User: The target is an NTF2-like protein from Aspergillaceae, and the binder is a 71-residue minibinder.

Target: MAFQLYIPKNLEFRDYIAIVQTARAFADGYDKKDALRLCAVIGPQIEVDYRLVSDTILSKTYNQEDFIAEFLSPELLGNRRLLTQHLLGQCYFKSVSPSEIVVQWQQIAGHGRWMESSHPLKKQVDKTSDGRTYMEQRYTKIDECWKIAGLKPSMLYESGEFEDVVGEQ

Starting binder: DRRPTPAEVDRIIRDEAPMFKPATVREIARRSRSPRQFRRVLRRVRAAVVLGGASRGETRSELVRREVRRS

The two are predicted to dock like this:
């Protein structure tokens, strides 16, 4: 079957802006290690589906508080030597309905190991790793607000040595 | 140091690594020489998958062996 370009019929511009702003605030929540931003943009539950990345872990639905505690833990994004930038490219809407929007982002997950001796205004890194990914997000409308309720990443490739970046805790 | 017992592995699966498929945790336990290495490999495999350090096309066994070798 040939590719069919999806053009949403019923996507209001205000909803488009909400999705873009929410996705950026989520990325900033990761990158700034900011629990308040994550709390503001995630629904009461969030399904995290890593089946396209690895066969080592289960798909899991978290309540909001547990997701934030897990993902900002020192073993993950809370690692103080781990600097990140989840850079979003263009999005592609996969489906749009009054209560649910599915969108896929091009994403670079940039990682650097911070040299703590470096000047705080000129942070330097000695190890880097970048993941070239696609991030599928599912949004649900809750109290007239679009919230993230699902994440389904896939990995294209990694450059650098991620294991060197995170190191020993 | 001794490897964890099957009962200890089951408790870790339930309480400390609920994200992992049980087979993954058991493989890490089997390949690890000590409880400290076992827990370190668990943390590294989780970080690799969640933070995007796993290569496309890597199998579970390939990822686990890589992380055991690094520890």
């Amino acid at each position: 079957m040939a590719f069919q370009l999806y053009i949403p019929k019923n996507l209001e511009f205000r909803d488009y802006i909400a999705i873009v702003q929410t996705a950026r605030a989520f990325a900033d929540g990761y990158d700034k290690k900011d629990a308040l931003r994550l709390c503001a943009v995630i629904g009461p539950q969030i399904e995290v589906d890593y089946r396209l990345v690895s066969d080592t872990i289960l798909s899991k639905t978290y309540n909001q508080e547990d997701f934030i505690a897990e993902f900002l833990s020192p073993e993950l994004l809370g690692n103080r030597r781990l600097l990140t930038q989840h850079l979003l490219g263009q999005c592609y809407f996969k489906s749009v309905s009054p209560s649910e929007i599915v969108v896929q982002w091009q994403q670079i997950a940039g990682h650097g190991r911070w040299m703590e001796s470096s000047h705080p205004l000129k942070k330097q890194v000695d190890k880097t790793s970048d993941g070239r990914t696609y991030m599928e997000q599912r949004y649900t409308k809750i109290d007239e607000c679009w919230k993230i309720a699902g994440l389904k990443p896939s990995m294209l490739y990694e450059s650098g040595e991620f294991e060197d970046v995170v190191g020993e805790q | 140091d001794r490897r964890p017992t099957p009962a200890e592995v089951d408790r870790i699966i339930r309480d400390e690594a609920p994200m992992f498929k049980p087979a993954t945790v058991r493989e890490i336990a089997r390949r690890s020489r000590s409880p400290r290495q076992f827990r370190r490999v668990l943390r590294r495999v989780r970080a690799a998958v969640v933070l995007g350090g796993a290569s496309r096309g890597e199998t579970r066994s390939e990822l686990v062996r890589r992380e055991v070798r690094r520890s």

What is the site like?

Reply: It combines hydrophobic target residues, including Phe71, Leu76, Leu77 and Phe162, with acidic ones such as Glu70, Glu75 and Glu163, and a loop around Thr56. All structures and binding outcomes here come from computation, not measurement.

User: Characterise the predicted effect of the binder substitution R66K.

Reply: Impaired binding. Arg66 forms a salt bridge with target Glu163. Lysine keeps the charge, yet the complex cannot be modelled reliably, so contacts offer no explanation. The starting binder remains the working design.

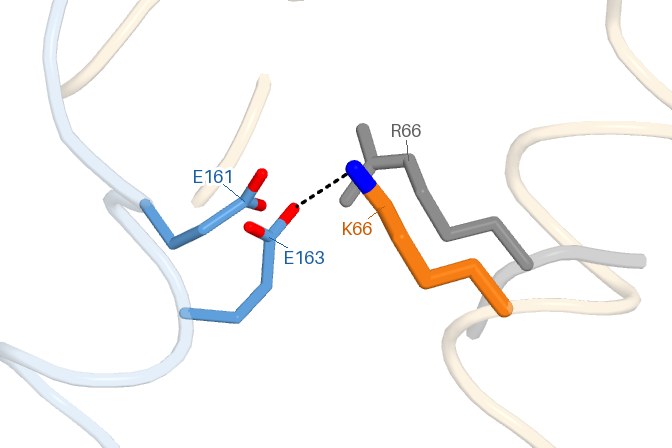
R66K near target Glu161 and Glu163, with the old side chain gray, the new one orange and target residues blue. These views use one predicted model apiece and draw its polar contacts as dashes; the discussion ignores those that don't recur across predictions.

User: In what direction, if any, would R33G+V50Y+E67Q move binding?

Reply: Sharply upward, by prediction. Like valine, the binder's new Tyr50 in helix 3 touches target Tyr50, Phe71 and Leu76, but it also reaches Val48 and hydrogen-bonds to Tyr62. In helix 4, Gln67 replaces a like-charge approach to target Glu163 with a hydrogen bond. Position 33 has no steady contact either way. Better filling and less repulsion plausibly both help, though neither is isolated. This becomes the working design.

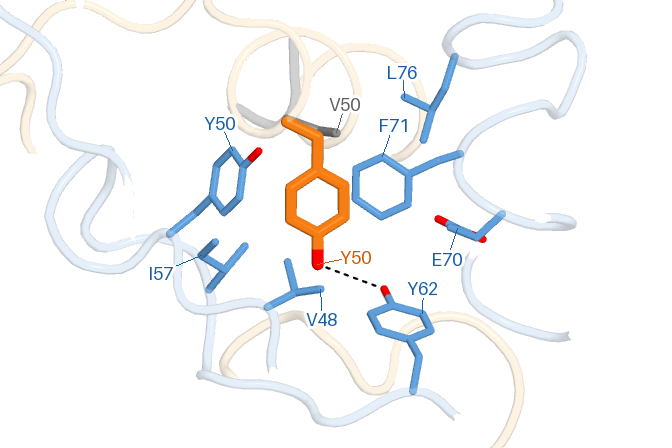
V50Y among target Val48, Tyr50, Tyr62, Phe71 and Leu76.

User: True or false: relative to the working design, Y50L+L51I+G53L would favor binding.

Reply: False; it is predicted to disfavor binding. Binder Leu50 loses target Val48, Leu76 and the Tyr62 hydrogen bond. Ile51 keeps leucine's contacts and adds target Phe71, while Leu53 reaches target residues including Pro153 and Met155. Those gains may not repay the loss of tyrosine.

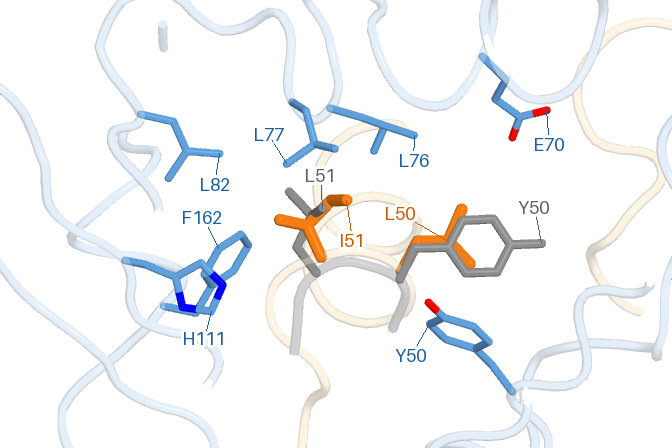
L51I and Y50L near target Tyr50, Leu76, Leu77 and Phe162.

User: Does T24Q+A47V outperform the working design?

Reply: No, it is predicted to underperform badly, with no dependable pose. Binder Thr24 in helix 2 hydrogen-bonds to the backbone of target Thr56, and Ala47 lies against target Phe162. Either spot may lack room for a larger side chain.

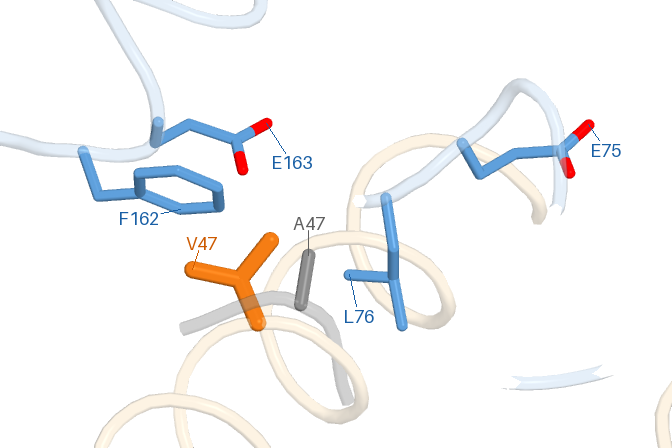
A47V near target Leu76 and Phe162.

User: Is R46F+L51F+Q67A predicted to be the better binder?

Reply: No, predicted far worse, and its placement is uncertain. It removes Arg46's salt bridges to target Glu70 and Glu75 and Gln67's hydrogen bond to target Glu163, while enlarging binder Leu51. Any of these could contribute.

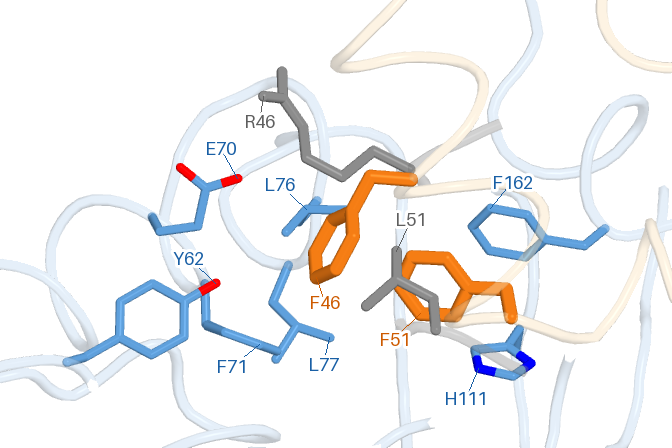
L51F and R46F near target Glu70, Leu76, Leu77 and Phe162.

User: Characterise the predicted effect of L51W.

Reply: Greatly impaired binding. Binder Leu51 nestles against target Leu76, Leu77 and Phe162, with its backbone hydrogen-bonded to His111. Tryptophan yields no trustworthy complex, suggesting that its double ring does not fit there.

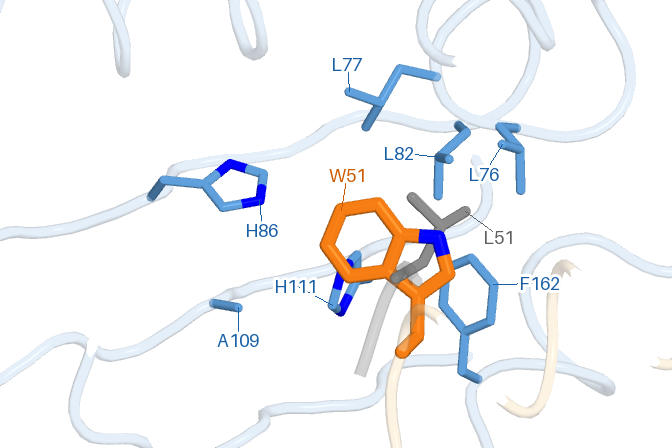
L51W among target Leu76, Leu77, His111 and Phe162.

User: Which way, if any, would L51F alone move binding?

Reply: Steeply downward in the prediction. Phenylalanine touches the same hydrophobic residues but loses the backbone bond to target His111. Binder Arg46 also loses target Glu75, and Ala47 loses target Phe162, despite new salt bridges elsewhere. The ring probably shifts helix 3 out of its seat.

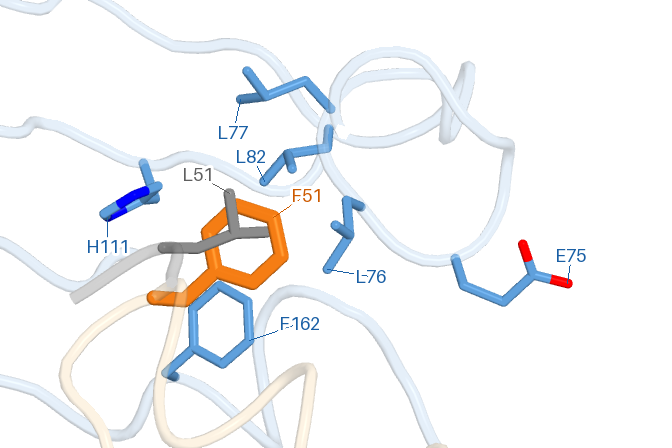
L51F among target Leu76, Leu77, His111 and Phe162.

User: True or false: R66K would favor binding in the current working design.

Reply: True, as predicted. Lys66 keeps the salt bridge to target Glu163 and also rests against that residue, though binder Val45 loses target Thr56. The same substitution hurt the starting binder, so context matters; neighboring Gln67, formerly glutamate, may be why. Lys66 is carried forward.

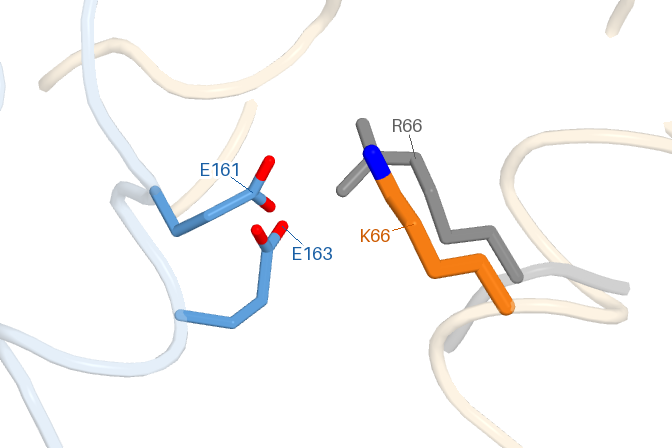
R66K beside target Glu161 and Glu163.

User: Does R70Y outperform the working design?

Reply: No, it is expected to fall far short, and no reliable pose emerges. Arg70 in helix 4 touches target Glu163 and pairs with Asp164. Neutral tyrosine cannot make that salt bridge, so this acidic patch seems to need the positive charge.

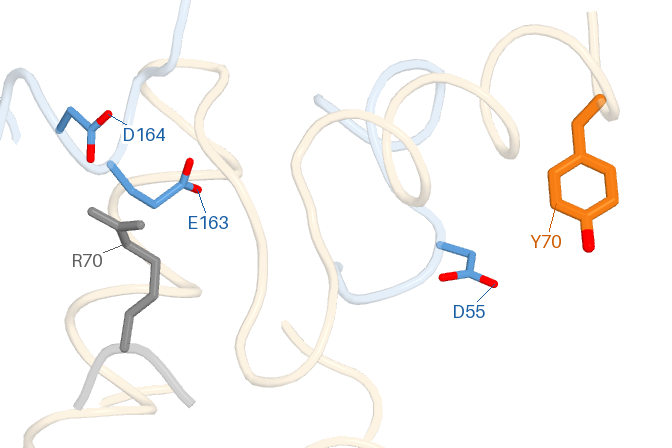
R70Y, laid onto the earlier design's pose, near target Glu163 and Asp164.

User: Is P4V+R46K predicted to bind better?

Reply: Yes, predicted better. Lys46 preserves the salt bridges to target Glu70 and Glu75 and now lies snugly against them. Binder Val45 regains target Thr56, while Gln67 sits less closely against target Glu163. Position 4 has no lasting contact before or after, making lysine the likelier, though unproven, cause. Both join the working design.

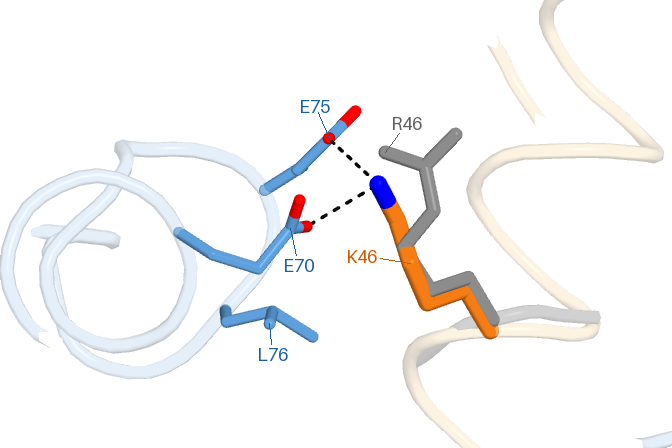
R46K beside target Glu70 and Glu75.

User: Characterise the predicted effect of V45I+K46E+Q67I.

Reply: Severely impaired binding, with no settled pose. Glu46 puts negative charge where lysine paired with target Glu70 and Glu75, making repulsion a natural suspect. But Ile67 also forfeits the hydrogen bond to target Glu163, and Ile45 adds bulk beside target Thr56.

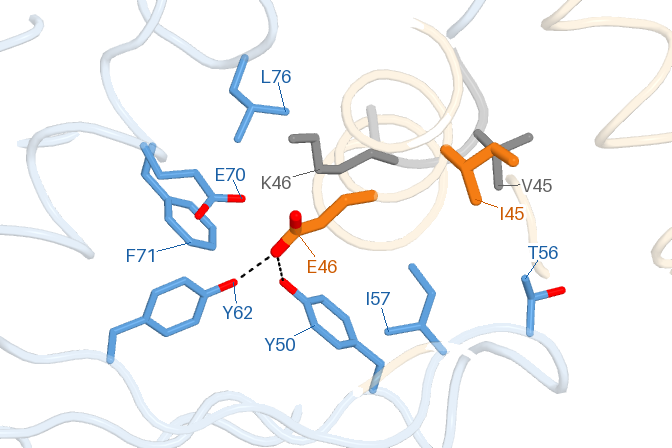
K46E and V45I near target Thr56, Glu70 and Phe71.

User: In what direction, if any, would F20L+A48Q+L51F move binding?

Reply: Far downward, by prediction, leaving the pose unresolved. Binder Phe20 normally covers target Thr56 and Ile57, and Ala48 meets target Phe162, an awkward place for a longer polar group. Since L51F was damaging alone, the other substitutions cannot be judged.

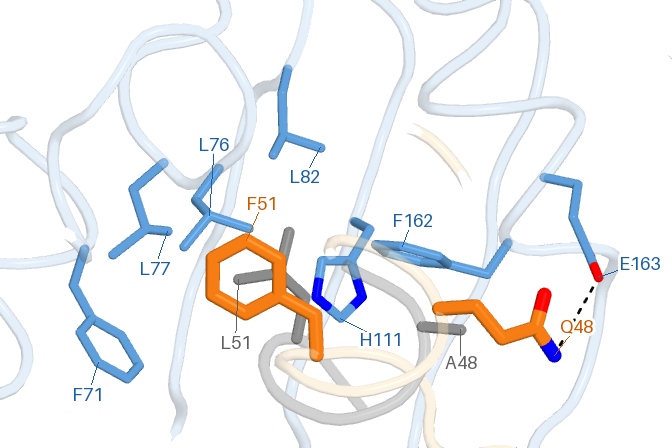
L51F and A48Q near target Leu76, Leu77 and Phe162.

User: True or false: M19V+Y50E+G53V would favor binding.

Reply: False; it is predicted to disfavor binding strongly, without a credible pose. Glu50 would bring charge into the largely hydrophobic pocket that tyrosine fills. Val19 shortens a side chain touching target Ile57 and Lys60, and Val53 adds bulk where glycine only grazes target Phe162 and its neighbors. Their separate costs are unknown.

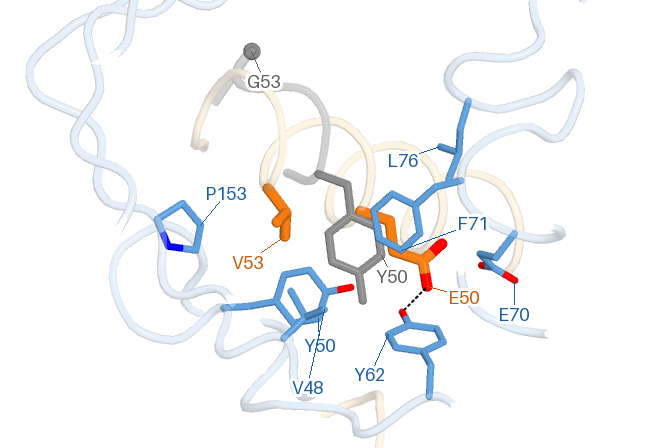
Y50E and G53V near target Tyr50, Tyr62, Phe71 and Pro153.

User: Does L51K+A54E+T59D outperform the working design?

Reply: No, it is predicted to do much worse and cannot be placed with confidence. Lysine replaces the binder's well-fitted Leu51 with a charge. Binder Ala54 and Thr59 lightly brush target Glu158 and Asp55 respectively, so making them acidic may add repulsion.

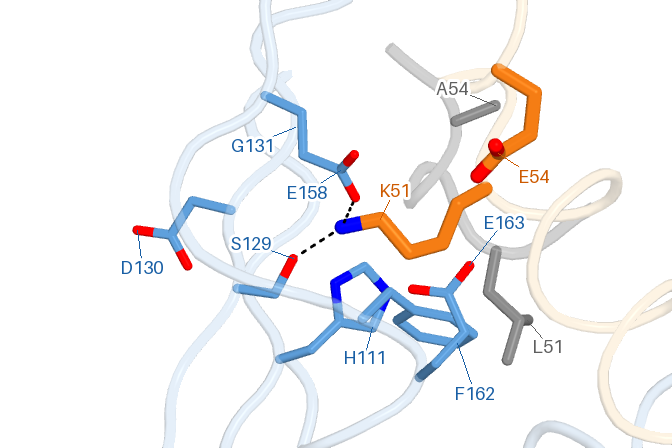
L51K and A54E near target His111, Glu158 and Phe162.

User: Is R44A+Y50M predicted to be the better binder?

Reply: No, predicted far worse. Ala44 loses arginine's hydrogen bonds to the backbone of target Glu163 and Gly167. Met50 still touches target Tyr50, Phe71 and Leu76, but gives up Val48, Ile57 and the Tyr62 hydrogen bond. Both losses could matter.

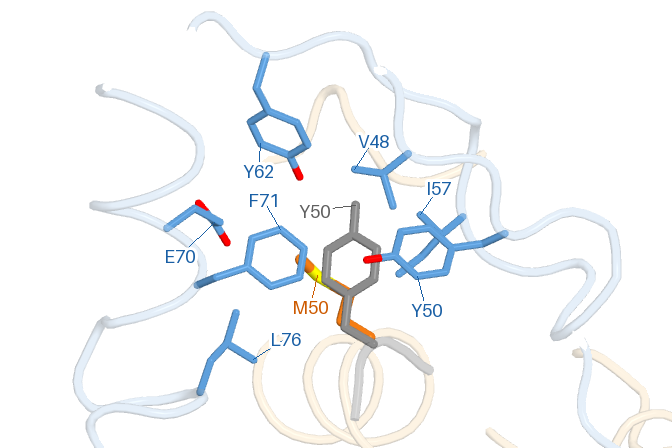
Y50M among target Val48, Tyr50, Tyr62 and Phe71.

User: Characterise the predicted effect of K21M+A47F.

Reply: Heavily impaired binding. Met21 keeps the backbone pairing with target Thr56 but loses lysine's hydrogen bond to the Asp55 backbone. Phe47 reaches beyond target Phe162 to Glu75, Leu76 and Val166, yet binder Pro18, Phe20 and Lys46 all lose contacts. The added bulk may unsettle the fit.

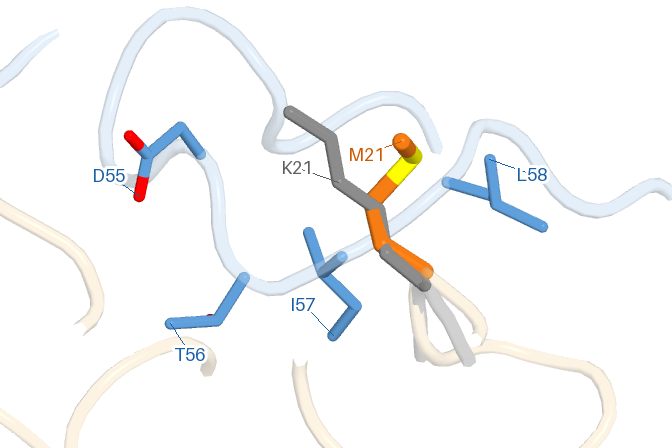
K21M beside target Asp55, Thr56, Ile57 and Leu58.

User: Which way, if any, would Y50I+R56K move binding?

Reply: Sharply downward, as modelled. Lys56, in a binder loop, touches target Met155 and Leu156 just as arginine does. Ile50 gains a backbone hydrogen bond to target Tyr50 but loses Val48, Ile57 and the Tyr62 bond. The missing tyrosine is the likelier cause, though it is not isolated.

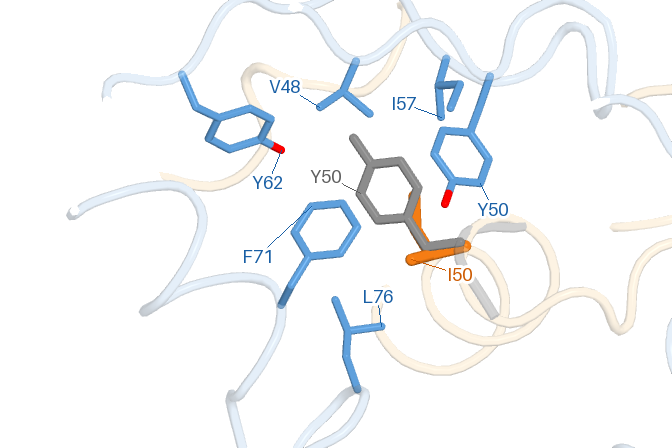
Y50I among target Val48, Tyr50, Ile57 and Tyr62.

User: Which design is best overall, and what does this target want?

Reply: The best carries P4V+R33G+R46K+V50Y+R66K+E67Q. It is predicted to bind far better than the start, with a confidently modelled interface.

Final binder: DRRVTPAEVDRIIRDEAPMFKPATVREIARRSGSPRQFRRVLRRVKAAVYLGGASRGETRSELVRKQVRRS

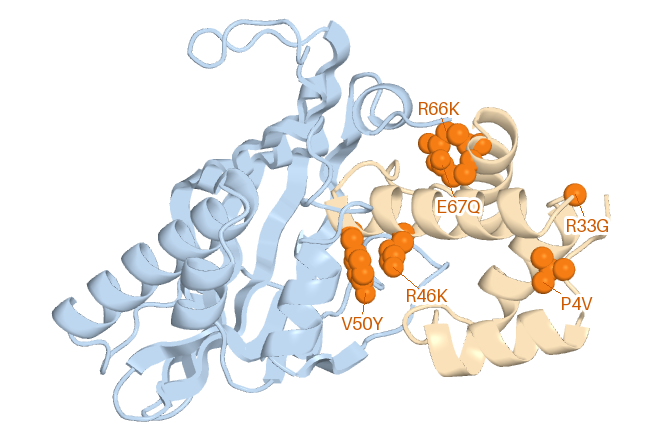
The whole final complex, with the target pale blue, the binder pale orange and side chains differing from the start as orange spheres.

The predictions favor a precisely fitted hydrophobic center on helix 3. At binder position 50, tyrosine fills the pocket and hydrogen-bonds to target Tyr62; every design replacing it fares worse, though always alongside other substitutions. At 51 they favor leucine, with phenylalanine and tryptophan each costly alone. More tentatively, positions 47 and 48 suit small residues against target Phe162.

Around that center, they favor positive or neutral polar partners for the target's acids: Lys46 for Glu70 and Glu75, Gln67 and, in this context, Lys66 for Glu163, and Arg70 for Asp164. Binder residues 19 to 21 and Thr24 hold the target's Thr56 loop through backbone hydrogen bonds and close contact, and appear worth preserving.

The predictions argue against aromatic bulk at 51, losing the charge at 70 and, less directly, placing charges in the hydrophobic center or acids opposite the target's own.